# Designing a nanobody against a STAS/SEC14 domain-containing protein from Ignavibacteria

Target sequence: MSYNINYTDEFEYVKAVINGKWPENSAEMHKSILASCKGHAIPKLLIDVEGLEDNPTPLQDFNTIKLMQKLGYEKIHKIAVYDKLKNKNANDIFEGLAFNTNLKMRFFYNEQDALNFLLNK

Starting nanobody, numbered sequentially along the chain: EVKLVESGGGLVQPGGSLRLSCAASGSLSSFLLVGWYRQTPGKQRDLVADIFSNGITNYGDSVKGRFTISRDNTKNTVYLQMNSLKPEDTAVYYCYGIDRSFRLYWGQGTQVTVSS

Modelled complex:
Amino acid sequence: MSYNINYTDEFEYVKAVINGKWPENSAEMHKSILASCKGHAIPKLLIDVEGLEDNPTPLQDFNTIKLMQKLGYEKIHKIAVYDKLKNKNANDIFEGLAFNTNLKMRFFYNEQDALNFLLNK
Amino acid sequence: EVKLVESGGGLVQPGGSLRLSCAASGSLSSFLLVGWYRQTPGKQRDLVADIFSNGITNYGDSVKGRFTISRDNTKNTVYLQMNSLKPEDTAVYYCYGIDRSFRLYWGQGTQVTVSS
């Protein structure tokens, strides 16, 4: 266990900042992030992973998306993942895998673009 | 229904080479990703290599520099060229793929044995 998550409720969305190393079993992390939206009528998430050490394989990404579906992430209105330093190819792989799911998730490389996606009505 | 079928496995001496093929019965262009995992008895499957539709490749650490994955959409086939084979490469090699509709496919596996 070598990660931490700091949550900020910004009223229109929840910001989750993750630092450390991606856990081998990420179920508790994903449950915690989902629970942070409790009380939001239209849940929106900004997940900042710039401090997260992670290099998943595409099969690991597939399994992560399946876990998120099982936990109920497809009910979240919008999910923006902000990753200032992460390899664009890795993020394109994740988005490509998720494209035809109901997971409303996109990756961003600056915070303003992430907020624009998240708050665009 | 799309199926992934492996071929090219067999017995080879240490230092030798083999080429595995993974043929898709439908269109390979319907896959975002096709690749290979391997498994020895009692162990989890390990990444060997995979290739994305845009050409991005990934390799397991133990095979980097020795194995090369390639994709031929006109033949609906993904190839794994395995050079400088070692006894620890002995395993069942599984083709796998993830299509554009978020469906996971596994082949039935082909045995590779590296032995004197």
């Amino acid at each position: 266990m070598s990660y931490n998550i700091n949550y900020t409720d910004e009223f229109e969305y929840v910001k989750a900042v993750i630092n450390g190393k991606w856990p081998e079993n990420s179920a508790e992390m994903h449950k915690s992030i989902l629970a942070s939206c409790k009380g939001h009528a239209i849940p929106k998430l900004l997940i900042d992973v710039e401090g997260l050490e992670d290099n998943p394989t595409p099969l690991q990404d597939f399994n992560t998306i399946k876990l998120m579906q099982k936990l109920g992430y497809e009910k979240i209105h919008k999910i923006a993942v902000y990753d200032k330093l992460k390899n664009k190819n890795a993020n394109d792989i994740f988005e490509g895998l998720a494209f035809n799911t109901n997971l409303k998730m996109r990756f961003f490389y600056n915070e303003q673009d992430a907020l624009n996606f998240l708050l665009n009505k | 229904e799309v199926k992934l079928v492996e071929s090219g496995g067999g017995l080879v001496q240490p230092g030798g080479s083999l080429r595995l093929s993974c043929a898709a019965s439908g269109s390979l262009s319907s896959f975002l990703l096709v690749g290979w995992y391997r498994q020895t008895p009692g162990k989890q499957r390990d990444l060997v290599a995979d290739i994305f539709s845009n050409g991005i490749t990934n390799y397991g650490d133990s095979v980097k520099g020795r194995f090369t994955i390639s994709r031929d959409n006109t033949k609906n086939t993904v190839y794994l060229q395995m050079n400088s084979l070692k006894p620890e490469d002995t395993a069942v090699y599984y083709c796998y793929g993830i299509d554009r509709s978020f469906r996971l496919y596994w082949g039935q596996g082909t045995q590779v044995t590296v032995s004197s």

All structures and binding effects described here come from computation, not from experiment.

## 1. F52Y

Problem: The nanobody's Phe52, in CDR2, rests against the target's Pro58, Ile93 and Leu97. What does adding a hydroxyl with F52Y do?

Solution: The design is a poorer predicted binder than its parent, the starting nanobody. Tyr52 keeps Ile93, meets Asn89 and hydrogen-bonds to the target's Ala90 backbone, but leaves Pro58 and Leu97. The pose shifts, trading contacts elsewhere too, and the gains apparently do not repay the lost packing.

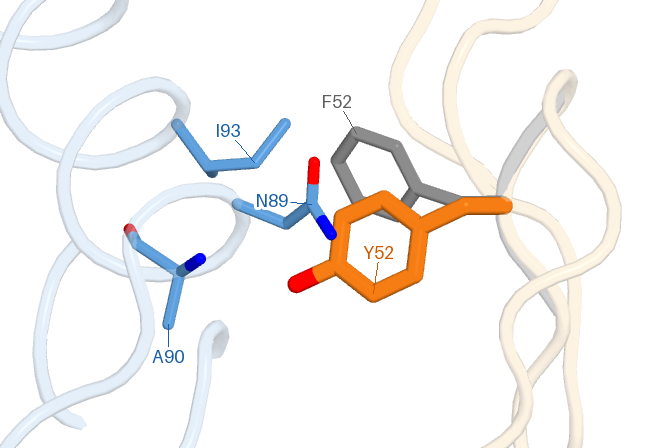
F52Y in the new pose, with the old side chain gray, the new one orange, and target residues Asn89, Ala90 and Ile93 blue. Here and below, any dashes link polar atoms that lie close in one sampled model; the description keeps to bonds found in a majority of the models.

## 2. L104G

Problem: Leu104 in CDR3 lies against the target's Leu59 and Phe62. What happens when L104G removes its side chain?

Solution: The modelled interaction gets much weaker, and no reliable pose emerges. Glycine probably leaves this hydrophobic patch uncovered.

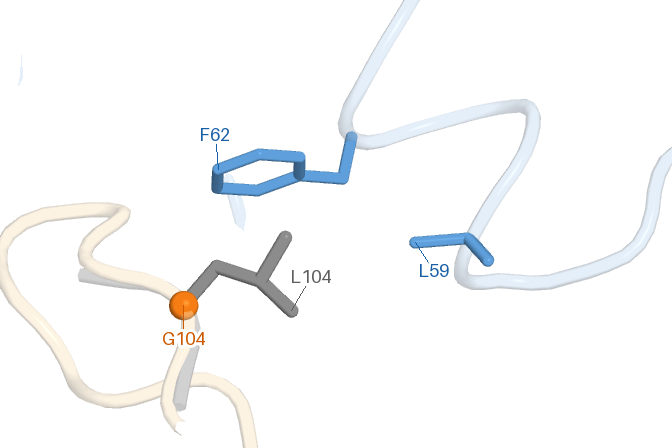
L104G overlaid on the parent's pose, beside target Leu59 and Phe62.

## 3. I56T

Problem: Ile56 in CDR2 touches the target's Asn89. How does the smaller, more polar side chain of I56T fare?

Solution: It underperforms badly in silico, with no dependable placement on the target. Although asparagine is polar, the contact may rely on isoleucine's nonpolar bulk.

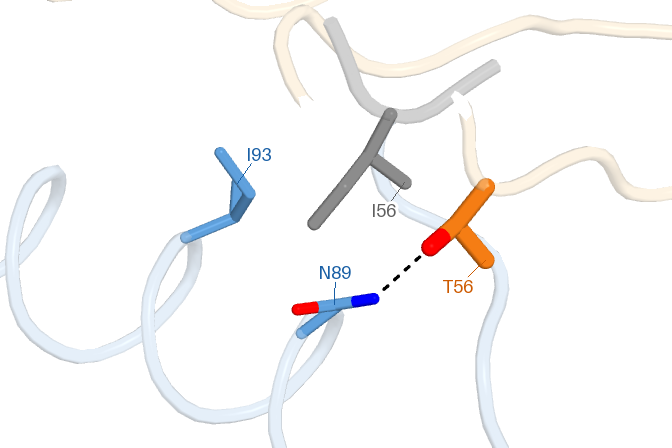
I56T with target Asn89 and Ile93.

## 4. L33G

Problem: Leu33 in CDR1 sits against the target's Pro58. What is the effect of L33G?

Solution: This design is expected to be a far weaker binder, and its pose is uncertain. Glycine likely gives up the packing against the proline ring and may also loosen CDR1.

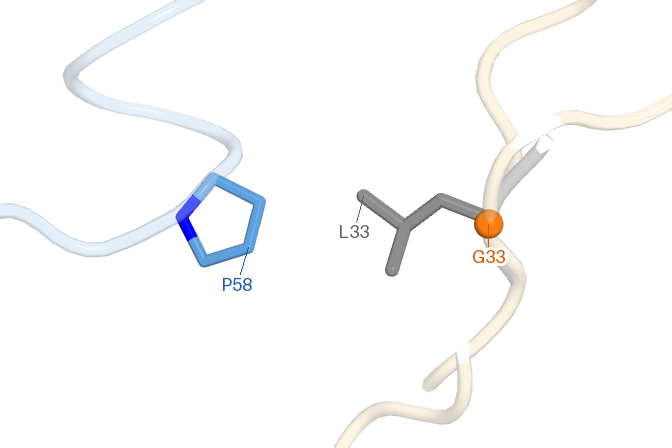
L33G overlaid on the parent's pose, beside target Pro58.

## 5. S30D

Problem: Ser30 in CDR1 makes no consistent contact with the target. Does adding a negative charge with S30D matter?

Solution: The design outperforms the parent in silico and takes its place. Asp30 has no steady partner on the target either, so contacts do not explain the gain.

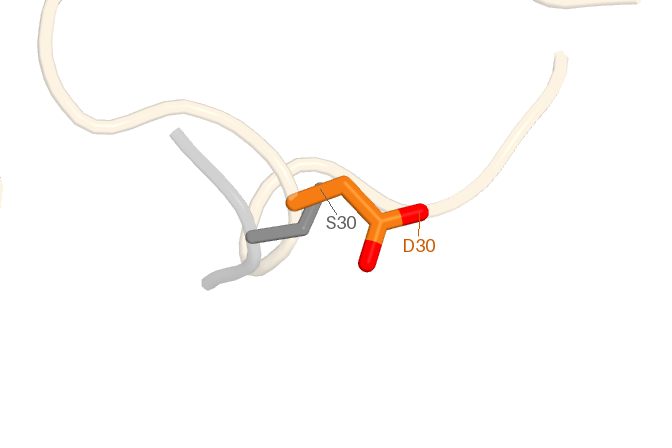
S30D, with no target residue near enough to draw.

## 6. I98P

Problem: Ile98 in CDR3 contacts the target's Phe62 and Leu97. With S30D now in place, what does I98P do?

Solution: The result is a much poorer predicted binder without a trustworthy pose. Proline has less reach and restricts the backbone, so it may both lose packing and distort CDR3.

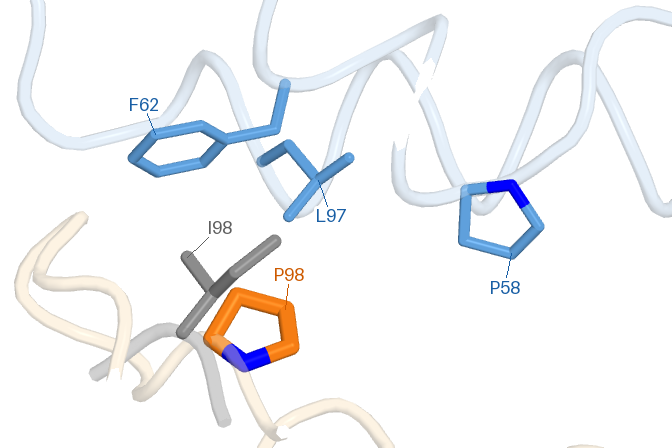
I98P with target Pro58, Phe62 and Leu97.

## 7. I56N

Problem: In the current parent, Ile56 touches the target's Ile93 as well as Asn89. How does the amide of I56N compare?

Solution: The modelled interaction weakens sharply. Asn56 holds no lasting contact with the target, suggesting that a polar amide cannot replace the hydrophobic packing.

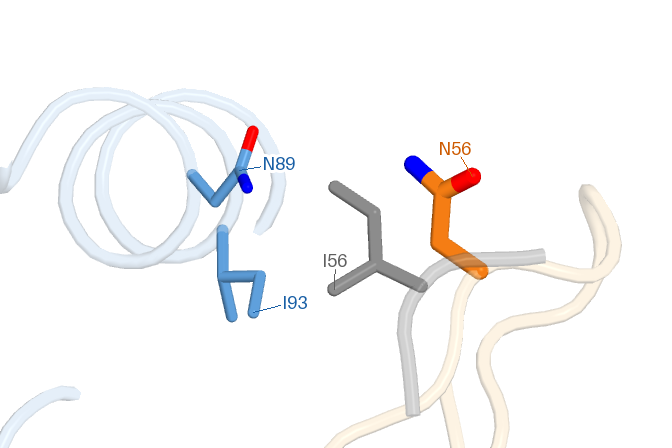
I56N with target Asn89 and Ile93.

## 8. D50Y

Problem: Asp50 in CDR2 lies against the target's Pro58. What comes of introducing an aromatic ring with D50Y?

Solution: The design is expected to be a much weaker binder, and it cannot be placed with confidence. Aromatic rings often pair well with proline, but there may be too little room here.

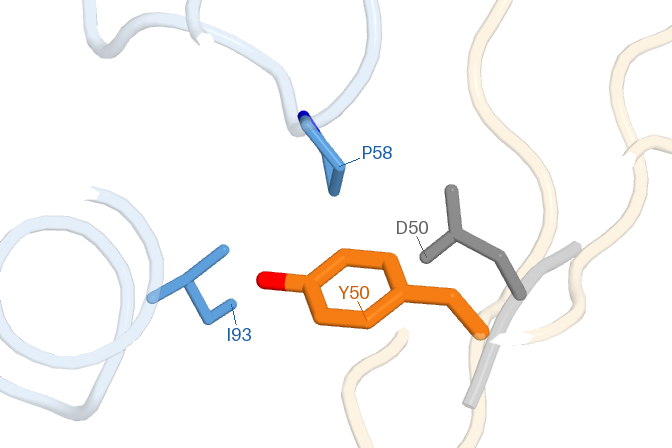
D50Y with target Pro58 and Ile93.

## 9. Y96V

Problem: Tyr96 in CDR3 only grazes the target's Pro58 and Leu59 in this parent. What does shortening it with Y96V do?

Solution: It underperforms by a wide margin in silico, leaving the pose unresolved. Such light contacts hardly explain the loss, though the ring may support neighboring nanobody side chains.

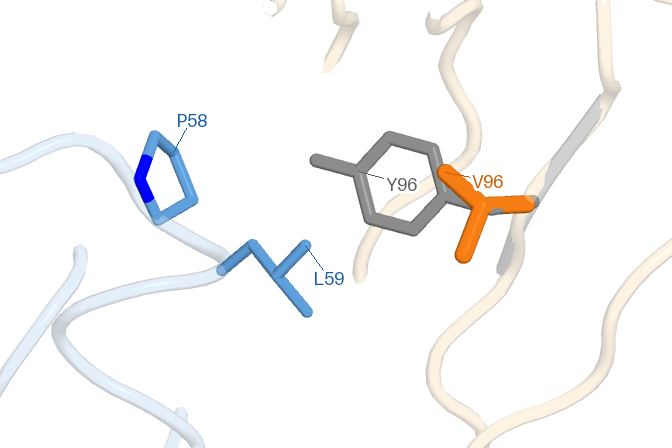
Y96V overlaid on the parent's pose, beside target Pro58 and Leu59.

## 10. I56T

Problem: How does I56T fare alongside S30D, in a parent whose Ile56 reaches the target's Asn89 and Ile93?

Solution: Again it gives a far poorer predicted binder. Thr56 merely brushes Asn89 and loses Ile93. Together, the threonine and asparagine results suggest that this position needs hydrophobic bulk.

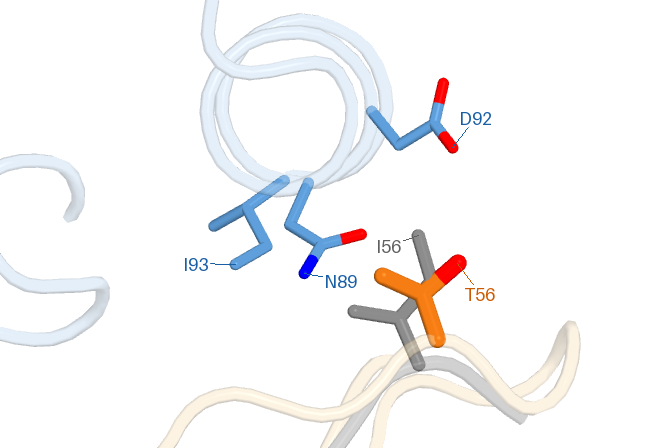
I56T with target Asn89, Asp92 and Ile93.

## 11. L32D

Problem: Leu32 in CDR1 leans on the target's Leu97. What happens when L32D swaps it for a short, charged side chain?

Solution: The modelled interaction gets stronger, and this design, carrying S30D and L32D, becomes the parent. Asp32 hydrogen-bonds to the target's Asn100, while the nanobody's Arg100 loses its backbone bond to that residue. A carboxylate is a good acceptor for an amide, and the new pairing seems to outweigh what is lost.

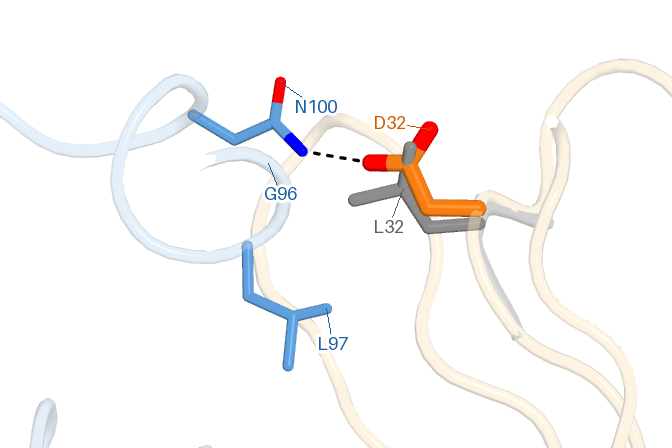
L32D with target Gly96, Leu97 and Asn100.

## 12. L104Y

Problem: The nanobody's Leu104 still covers the target's Leu59 and Phe62. How does the larger side chain of L104Y fare?

Solution: This is a much poorer predicted binder, with no convincing pose. Since glycine also does badly, the site probably needs a close fit, which a long, rigid tyrosine may not provide.

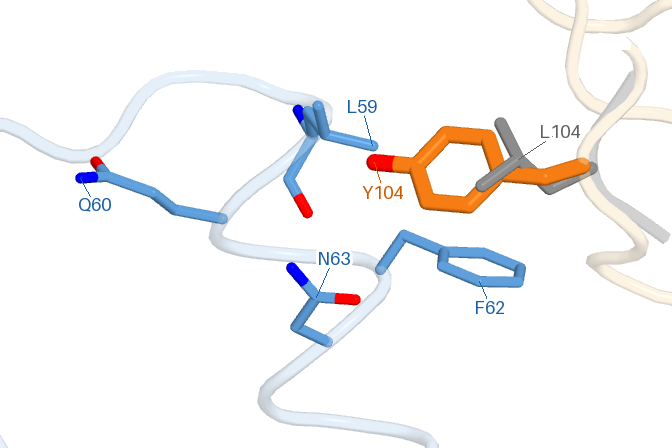
L104Y overlaid on the parent's pose, beside target Leu59, Gln60, Phe62 and Asn63.

## 13. F102Y

Problem: Phe102 in CDR3 nestles among the target's Phe62, Ile65, Lys66, Gln69, Leu97 and Thr101. What does the extra hydroxyl of F102Y do?

Solution: The design is expected to be a far weaker binder, and its position on the target is unclear. The pocket may have neither room nor a hydrogen-bond partner for the hydroxyl.

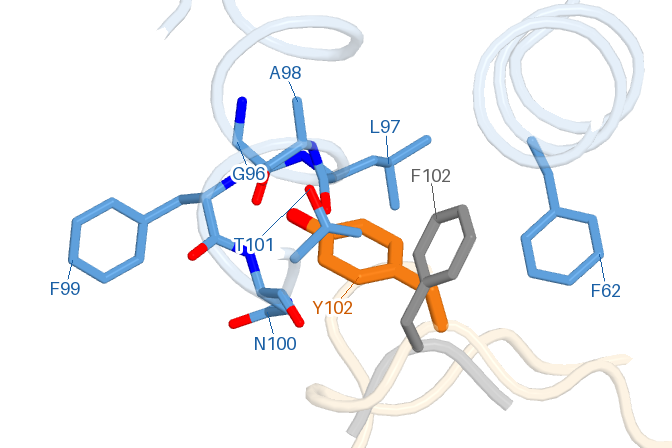
F102Y overlaid on the parent's pose, with target residues including Phe62, Leu97 and Thr101.

## 14. L104N

Problem: Asparagine is close to leucine in size, but polar. How does L104N affect the contact with the target's Leu59 and Phe62?

Solution: The modelled interaction becomes much weaker, again without a reliable pose. With glycine, tyrosine and asparagine all falling short, both leucine's shape and its nonpolar character appear to matter.

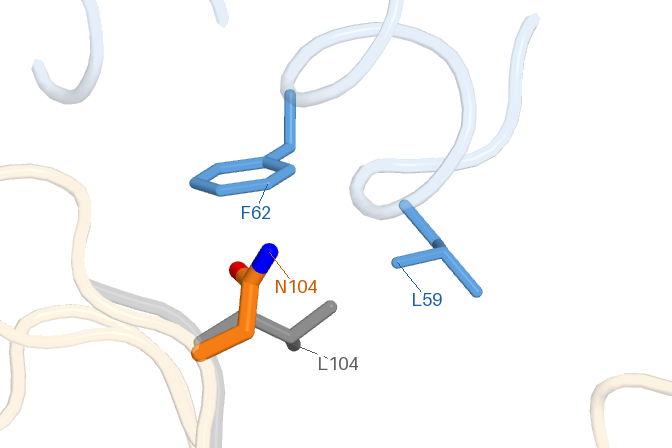
L104N overlaid on the parent's pose, beside target Leu59 and Phe62.

## 15. D32Y

Problem: The nanobody's Asp32 hydrogen-bonds to the target's Asn100. What changes with the aromatic ring of D32Y?

Solution: The design underperforms heavily in silico. Tyr32 settles against the target's Gly96 and Leu97, and the nanobody's Arg100 regains its backbone bond to Asn100. However, the bond from position 32 disappears, as does packing by the nanobody's Leu47 on Thr57, Asp50 on Pro58 and Phe52 on Gly96. As the comparison with leucine suggests, a short acceptor seems to suit this spot better than bulk.

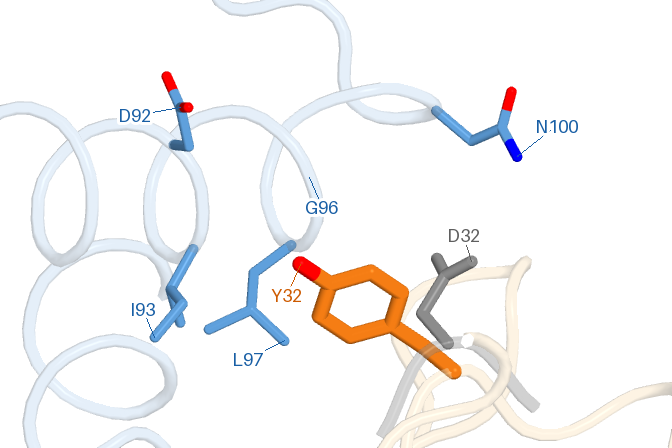
D32Y with target Asp92, Ile93, Gly96, Leu97 and Asn100.

## 16. F102I

Problem: The nanobody's Phe102 spans the target's Phe62, Ile65, Lys66, Gln69, Leu97 and Thr101. How does F102I, hydrophobic but smaller, compare?

Solution: It yields a far poorer predicted binder. Ile102 retains only Phe62 and Lys66, adding a backbone hydrogen bond to the latter. Elsewhere, the nanobody's Arg100 backbone replaces Asp32 as Asn100's partner, and Leu47 leaves the target's Thr57. Isoleucine apparently underfills a pocket that phenylalanine fits better than either alternative.

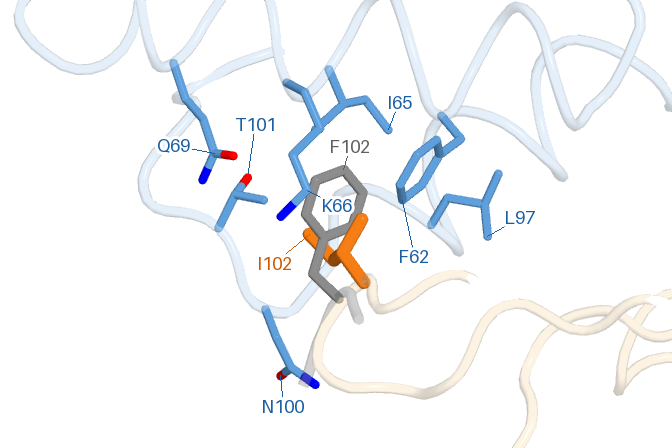
F102I with target Phe62, Ile65, Lys66, Gln69, Leu97, Asn100 and Thr101.

## What this target wants

The best design is number 11, carrying S30D and L32D. It is a far better predicted binder than the starting nanobody, and its interface is modelled with confidence.

Final sequence: EVKLVESGGGLVQPGGSLRLSCAASGSLSDFDLVGWYRQTPGKQRDLVADIFSNGITNYGDSVKGRFTISRDNTKNTVYLQMNSLKPEDTAVYYCYGIDRSFRLYWGQGTQVTVSS

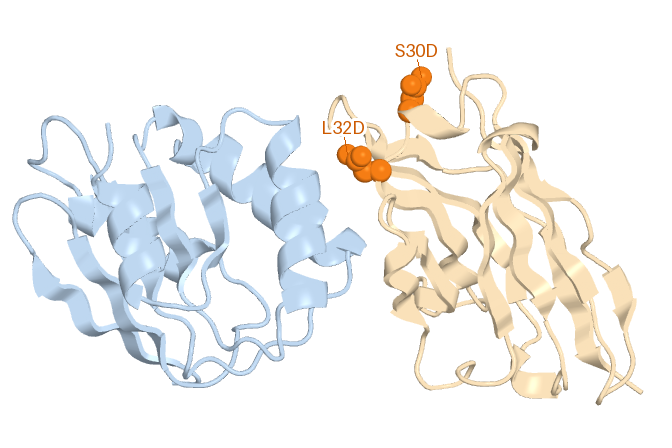
The final complex, with the target pale blue, the nanobody pale orange and the mutated side chains as orange spheres.

The predictions favor closely fitted hydrophobic side chains against the target's helices. In CDR3, that means Phe102 in the pocket around Phe62, Ile65 and Leu97, Leu104 over Leu59 and Phe62, and Ile98 against Phe62 and Leu97. In CDR2, it means Phe52 on Ile93, Gly96 and Leu97, and Ile56 on Asn89 and Ile93.

Around the target's Pro58, they favor keeping the nanobody's Leu33 and Asp50, along with Tyr96 despite its light contact. The nanobody's Asn58 and framework residues Tyr37, Leu47 and Trp106 also touch the target, but remain untested.

In CDR1, the predictions favor aspartate at position 32, where it pairs with the target's Asn100, and at position 30, for reasons that are unclear. They disfavor shrinking the hydrophobic anchors, making Ile56 or Leu104 polar, placing proline at position 98, and introducing tyrosine at positions 32, 50, 52, 102 or 104.